# Mutating a minibinder against a Mycoplasmopsis felis DNA glycosylase family protein

The target was a DNA-formamidopyrimidine glycosylase family protein from Mycoplasmopsis felis, possibly a single domain of it.

Target sequence: MQNQKIQKVEIKISKLIKNIEQYDFIKYLENKIILNVENFGKFLVFNLDDGTRLISHLRMSGKYFVREMNDPNLHSYKRDCIYFWLNNCVLVYNDSRMFGSFEIVNNYDKRTLYEIKNLAQLPDKVDPIELYKKLKSRNISIKKILLDQSLILGVGNIYADETLHKTGIYPMTPANQISLEELTNILKNASEIWKKAF

Starting binder: QHVRFNLNDPEESRKKLKKMAKRLQKVLDETPDSAISAEERAYIRRVIEKLRSSRSALVAAVLFANMEEEFGGELEIFGPFFAAFQ

Structure prediction before any mutation:
Amino acid sequence: MQNQKIQKVEIKISKLIKNIEQYDFIKYLENKIILNVENFGKFLVFNLDDGTRLISHLRMSGKYFVREMNDPNLHSYKRDCIYFWLNNCVLVYNDSRMFGSFEIVNNYDKRTLYEIKNLAQLPDKVDPIELYKKLKSRNISIKKILLDQSLILGVGNIYADETLHKTGIYPMTPANQISLEELTNILKNASEIWKKAF
Amino acid sequence: QHVRFNLNDPEESRKKLKKMAKRLQKVLDETPDSAISAEERAYIRRVIEKLRSSRSALVAAVLFANMEEEFGGELEIFGPFFAAFQ
Repeated sequence: MQNQKIQKVEIKISKLIKNIEQYDFIKYLENKIILNVENFGKFLVFNLDDGTRLISHLRMSGKYFVREMNDPNLHSYKRDCIYFWLNNCVLVYNDSRMFGSFEIVNNYDKRTLYEIKNLAQLPDKVDPIELYKKLKSRNISIKKILLDQSLILGVGNIYADETLHKTGIYPMTPANQISLEELTNILKNASEIWKKAF
Repeated sequence: QHVRFNLNDPEESRKKLKKMAKRLQKVLDETPDSAISAEERAYIRRVIEKLRSSRSALVAAVLFANMEEEFGGELEIFGPFFAAFQ
């Protein structure tokens, strides 16, 4: 059994910590055991033994590395931002653009990640009538709507292109010109394509 | 899109990693060359090999987090696949 206890936290780039001061960030994390790690698209959630959650949003360029504790170049890699010293390795967050973020959610907050980040539903759970109402005032393209994780979760460039091709909808069509029937078909096809990936 | 890695159950993790590698290999085999470059395919093969050989759920979580950034969108064709392993 490998329990990953956080022995020390080193913060090179403190602006990535969004909801608390860096000293409190360290205090919430040090000496805690990471029970599990969950991937939600570009979010990584570390669930700690005291019920604390560390939410990491990788945005455009965030990456993690597992580095050796005795690596002679450990503090010399470019764009390494935050170091989590564990029992046998160093988990390092690297971000060339530094657009990523970290937030602490304490154990009194019972909200799911979906609630905390106001994440949308997967395509098969999205209510087409409610989405249609949101789109009536939007002049941006339907492809940008499909890519918006606050509106429809889990659709990226490949699935968006495949869905729009299958439904015969031009990707640059303004969202407010999409009928409810067309939107319902878009969601149906996105859901079918998503399910086939299983 | 939602994959959970339990760091406190090494046998569950090992079984999950092997299952994930098998499913990822199937998706890779079924992905046409028009949807993925040769470089992307080679990278995903290395991920599969690391999943098959690894005993660390933390390493697996890191590999999945990085895959989305490395390929800029190709992870999306695998995202719903990984959500089934919750």

All structures and binding effects described here were computed, and none was measured.

## 1. E to M at position 68

Introducing E to M at position 68, in the binder's third helix, was predicted to raise binding greatly. The glutamate had rested against target G41 and K42, whereas the methionine lay on N39 and G41. Elsewhere, binder Q1 gained contacts with target Y114 and L122, and the backbone of binder E69 hydrogen-bonded to target K42. An uncharged, flexible side chain may have settled against this strand more easily than a carboxylate, which is costly to strip of water. This design became the baseline.

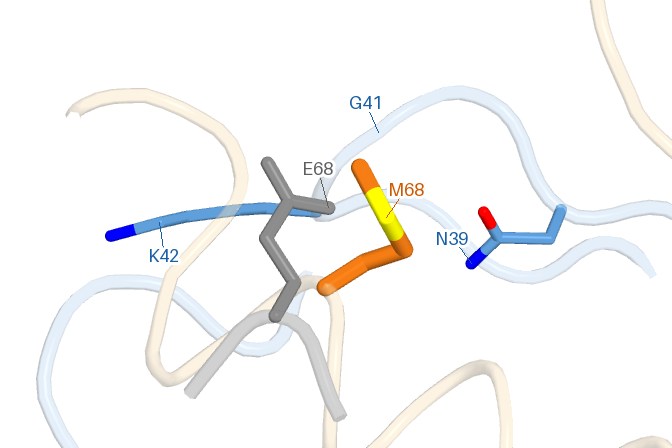
E to M at position 68 with target N39, G41 and K42, showing the old side chain in gray, the new one in orange and target residues in blue. Each close-up shows one of several predicted models, with close polar atoms joined by dashes; the text goes by what most predictions agree on, which may be fewer bonds.

## 2. N to D at position 6

With N to D at position 6, in the binder's first strand, expected binding was on par with the baseline's. Both side chains only grazed target L35 and N36, so the added charge probably had little to act on. The mutation was not kept.

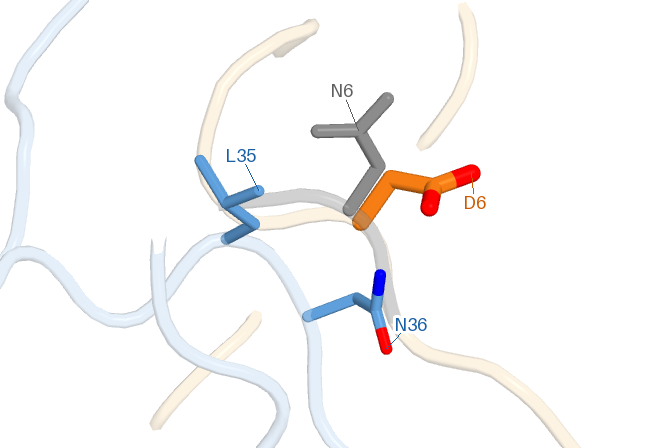
N to D at position 6, beside target L35 and N36.

## 3. I to T at position 77

The design with I to T at position 77, in the binder's fourth helix, performed better than the baseline in the predictions. The isoleucine had leaned on target F198, while the threonine had no lasting partner. Binder V27 also left F198, and binder Q1 exchanged its contacts with target Y114 and L122 for a backbone hydrogen bond with G41. These changes did not readily explain the gain, but suggested that contact with F198 was dispensable. This design became the baseline.

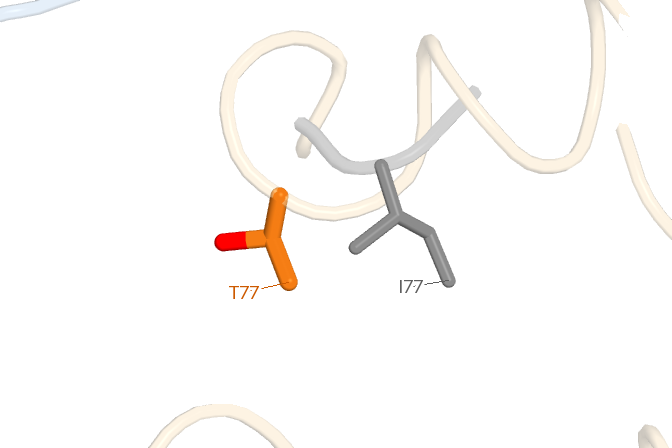
I to T at position 77, with the old binder superimposed on the new pose and no target residue near enough to draw.

## 4. L to W at position 7 and F to Y at position 64

With L to W at position 7 and F to Y at position 64, the modelled binder plausibly bound far worse. L7, in the loop after the binder's first strand, had nestled against target Q4, I34 and L35 and paired its backbone with L35. Tryptophan lost all of this and merely brushed target Q2, while binder R4 and P10 lost packing too. Tyrosine, in the third helix, still met target N39 as phenylalanine had. The bulky tryptophan was the likelier cause, though neither mutation was tested alone. Both were dropped.

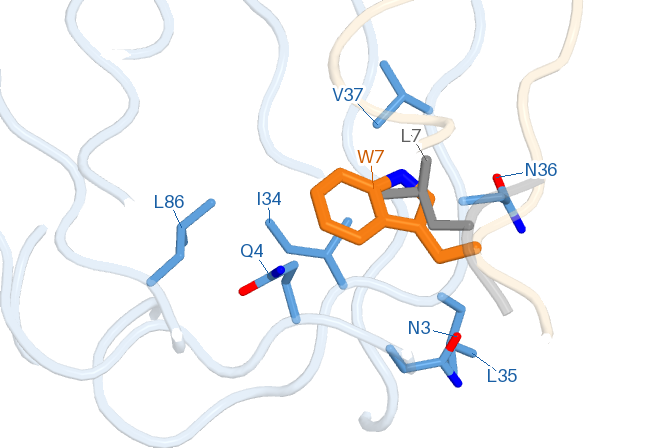
L to W at position 7, among target residues including Q4, I34 and L35.

## 5. N to D at position 66

Introducing N to D at position 66, in the binder's third helix, was predicted to lower binding sharply. The asparagine had lain against target K63 and hydrogen-bonded to the backbone of Y64. With aspartate, the binder could not be placed reliably on the target. Aspartate has nearly the same shape but lacks the amide's hydrogen-bond donor, so it may have faced a backbone carbonyl that it could not satisfy. N66 stayed.

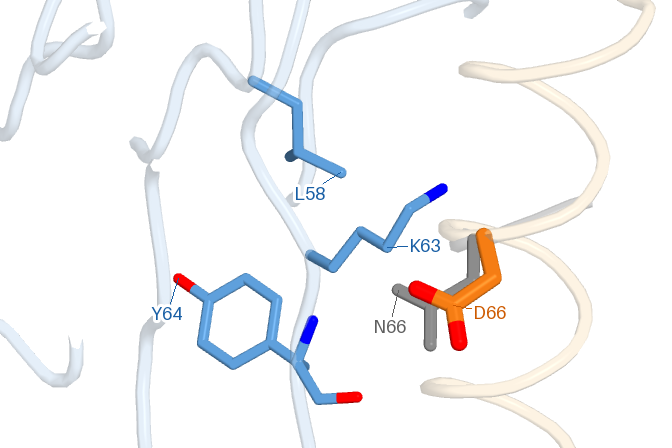
N to D at position 66, with the variant overlaid on the earlier pose near target L58, K63 and Y64.

## 6. V to S at position 3 and V to R at position 59

For V to S at position 3 with V to R at position 59, expected binding was weaker than the baseline's. Serine preserved the first strand's backbone pairing with target N39, and arginine, in the third helix, still touched target V66. Binder P10 lost contact with target Q2. Serine favors strands less than valine does, and arginine brought charge to a nonpolar partner, so either could have been responsible. Neither was kept.

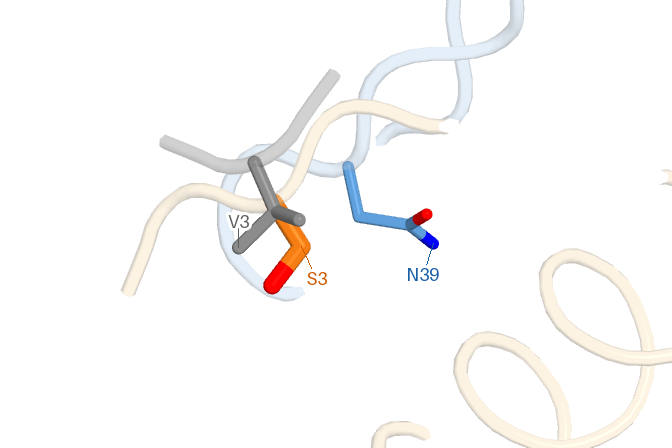
V to S at position 3, next to target N39.

## 7. V to A at position 27 and E to Q at position 69

The design with V to A at position 27 and E to Q at position 69 outperformed the baseline in the predictions. Position 27, in the binder's first helix, had no persistent target contact before or after. In the third helix, E69 had touched target M60 and S61, bonded to the S61 backbone and formed a salt bridge with K63. Glutamine instead hydrogen-bonded to target K42 and the backbones of R59 and G62, while packing against K42, S61 and K63. An amide both donates and accepts hydrogen bonds, which probably suited this loop, although its effect was not isolated. Both mutations entered the baseline.

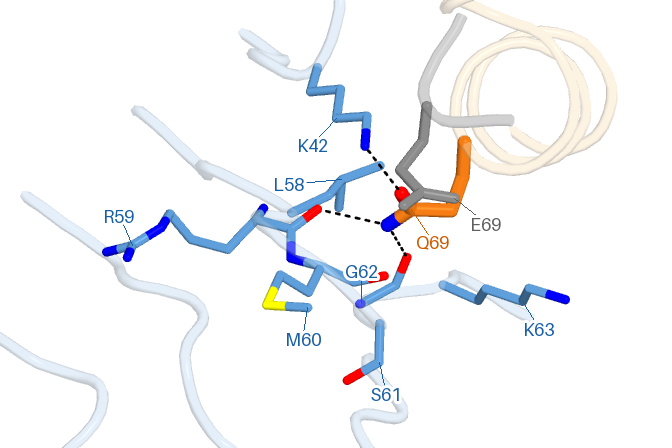
E to Q at position 69, with target K42 and the loop from L58 to K63.

## 8. F to M at position 64 and Q to V at position 69

With F to M at position 64 and Q to V at position 69, the modelled binder plausibly bound about as well as the baseline. Methionine kept the contact with target N39. Valine gave up glutamine's hydrogen bonds and sat against target L58, M60 and S61. Binder A61 and M68 gained contacts, while binder V62 left target V66 and binder E70 lost its salt bridge to target K63. Nonpolar packing may have offset the polar losses. The baseline was unchanged.

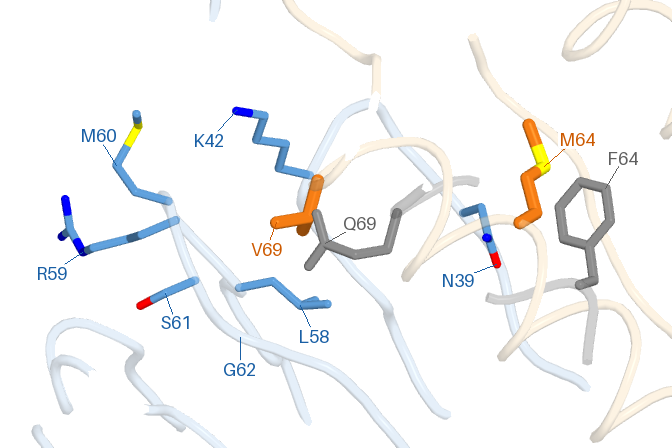
Q to V at position 69 and F to M at position 64, with target N39, K42 and L58 to G62.

## 9. N to T at position 6

Introducing N to T at position 6 was predicted to leave binding essentially intact. Threonine, like asparagine and aspartate, only skimmed target L35 and N36, consistent with a side chain that contributed little. It was not carried forward.

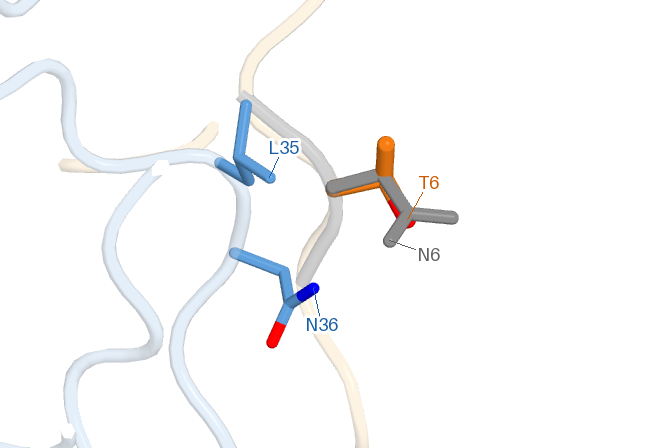
N to T at position 6, with the old binder superimposed on the new pose beside target L35 and N36.

## 10. L to Y at position 58 and Q to N at position 69

For L to Y at position 58 with Q to N at position 69, expected binding was much weaker than the baseline's. Binder L58, in the third helix, had rested on target L91, but tyrosine reached toward Q4, I34 and L86. Binder L7 lost its packing against target I34 and L35, and binder V59 left target V66. Asparagine retained glutamine's hydrogen bonds, though its packing shifted from target S61 and K63 to L58. The tyrosine may have crowded L7 out, but the mutations were not separated. Both were dropped.

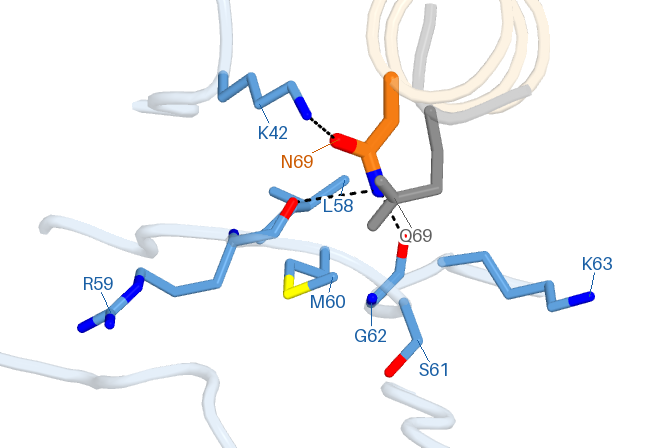
Q to N at position 69, with target K42 and L58 to K63.

## 11. L to D at position 58 and Q to L at position 69

The design with L to D at position 58 and Q to L at position 69 fared far worse than the baseline in the predictions. No dependable binding arrangement emerged. Aspartate put a charge where leucine had met nonpolar target L91, and the new leucine could not make glutamine's hydrogen bonds. Because valine had been tolerated at 69 in design 8, the aspartate was the stronger suspect, though this was unproven. Neither was kept.

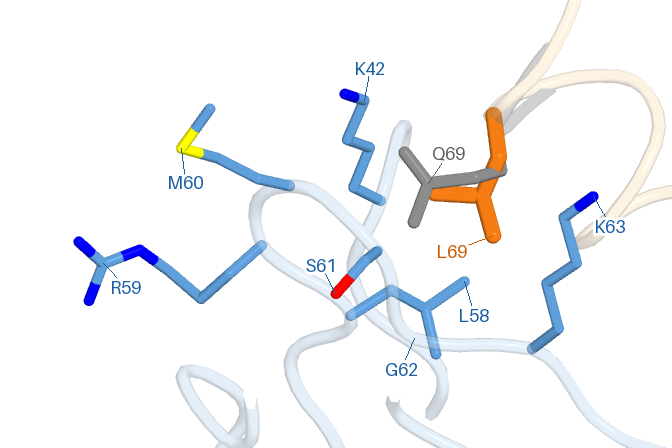
Q to L at position 69, with the variant overlaid on the earlier pose near target K42 and L58 to K63.

## 12. H to N at position 2 and L to R at position 7

With H to N at position 2 and L to R at position 7, the modelled binder plausibly bound worse. In the first strand, asparagine kept histidine's hydrogen bond to target E38 and its contact with F40, but no longer packed against E38. Arginine held the backbone pairing and the contacts with target Q4 and L35, but traded I34 for I33. Binder V59 also left target V66. Either mutation might have loosened the fit, and both were dropped.

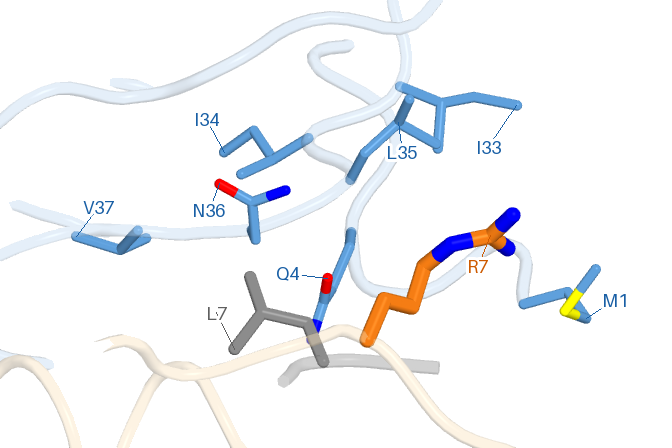
L to R at position 7, among target residues including Q4, I33, I34 and L35.

## 13. F to H at position 5

Introducing F to H at position 5, in the binder's first strand, was predicted to lower binding. Histidine maintained the backbone pairing with target V37 and added a hydrogen bond to N39. Binder L7, N8 and A61 gained contacts, while binder V59 lost target V66. The contacts did not account for the decline, though phenylalanine may have supported the binder's own core better. F5 stayed.

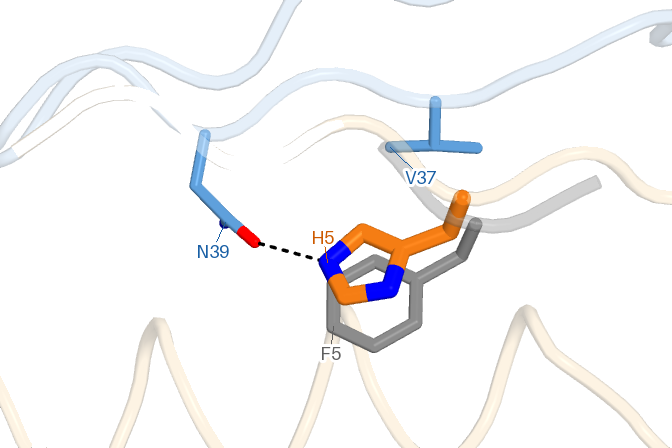
F to H at position 5, with target V37 and N39.

## 14. P to R at position 10

For P to R at position 10, in the binder's first helix, expected binding matched the baseline's. Proline had rested on target Q2, which arginine hardly reached, and binder E76 gained contact with target I158. The Q2 contact seemed to matter little. The mutation was not adopted.

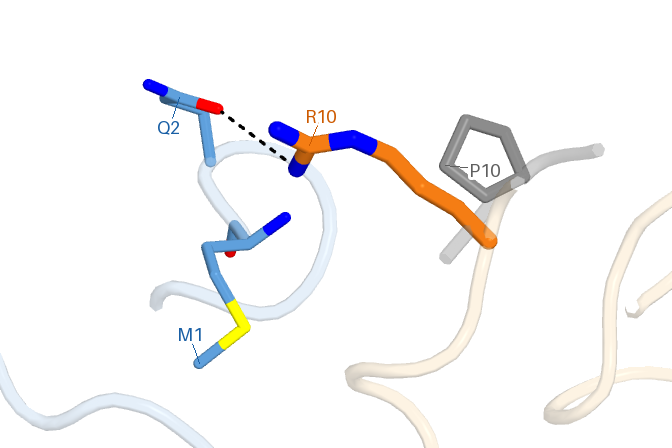
P to R at position 10, near target M1 and Q2.

## 15. L to R at position 7

The design with L to R at position 7 alone performed worse than the baseline in the predictions. Arginine retained its backbone bond and packing with target L35 but lost Q4 and I34. This mutation could therefore have accounted for the decline in design 12. A compact nonpolar side chain seemed to suit the patch better than a long, charged one. L7 stayed.

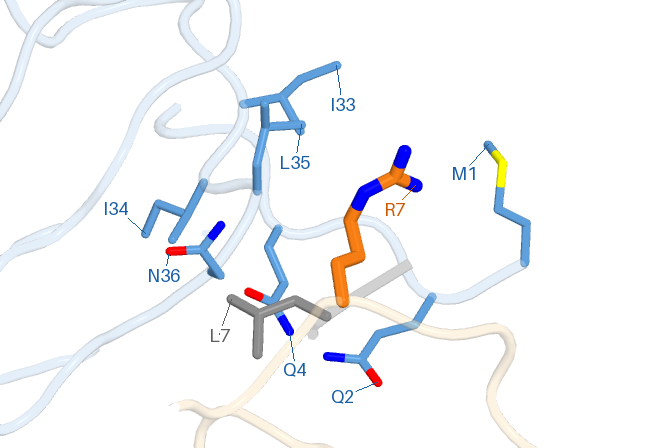
L to R at position 7, with target residues including Q2, Q4, I34 and L35.

## 16. N to S at position 8

With N to S at position 8, in the loop after the binder's first strand, the modelled binder plausibly bound the same. Asparagine had only glancing contact with target Q2, N3 and L35, and serine with Q2 alone, so little was at stake. The baseline stood.

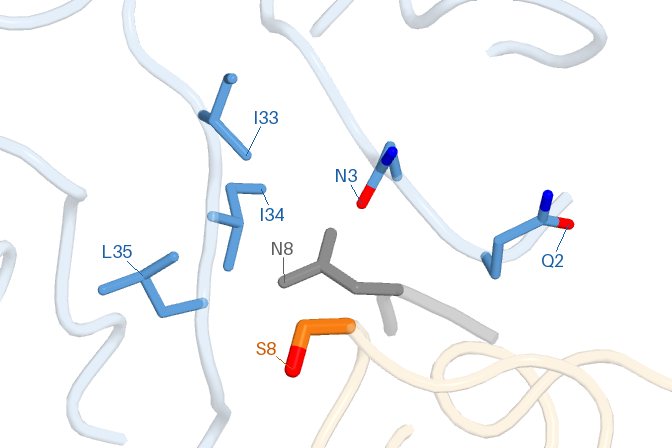
N to S at position 8, near target residues including Q2, N3 and L35.

## The resulting binder

Design 7 was the best overall, with a confidently modelled interface and far better predicted binding than the starting binder. It carried V to A at position 27, E to M at position 68, E to Q at position 69 and I to T at position 77.

Final binder: QHVRFNLNDPEESRKKLKKMAKRLQKALDETPDSAISAEERAYIRRVIEKLRSSRSALVAAVLFANMMQEFGGELETFGPFFAAFQ

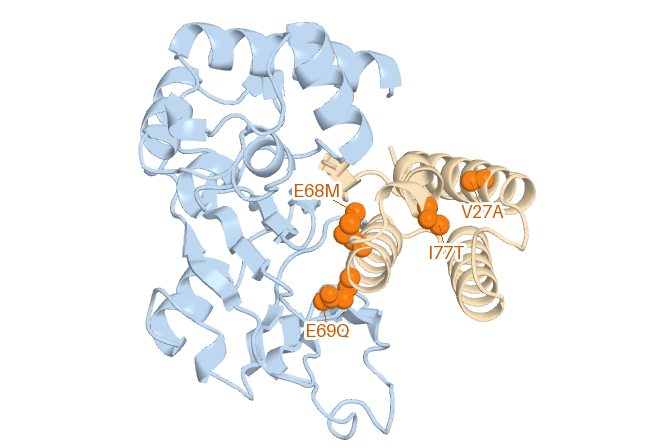
The final complex, with the target in pale blue, the binder in pale orange and side chains that differ from the start as orange spheres.

## What the target wants from a binder

The predictions favored a binder strand whose backbone paired with target N39, V37 and L35 through binder V3, F5 and L7, with H2 and R4 engaging target E38. They preferred phenylalanine to histidine at position 5 and leucine to arginine at 7. Positions 6, 8 and 10 tolerated the substitutions tried.

The binder's third helix carried most of the remaining interface. The favored design placed nonpolar L58, V59, A61, V62 and A65 against target L91, V66, V37, Y64 and L44, with F64 on target N39 and E70 bridging to target K63. Position 66 called for an amide to bond with the target's Y64 backbone, and position 68 preferred methionine to glutamate. Glutamine served well at 69, although valine was comparable when paired with M64. Contact with target F198 appeared unnecessary.

The predictions argued against aspartate at 66 and arginine at 7. Less certainly, since these mutations came in pairs, they also disfavored tryptophan at 7, tyrosine or aspartate at 58, and serine at 3 together with arginine at 59.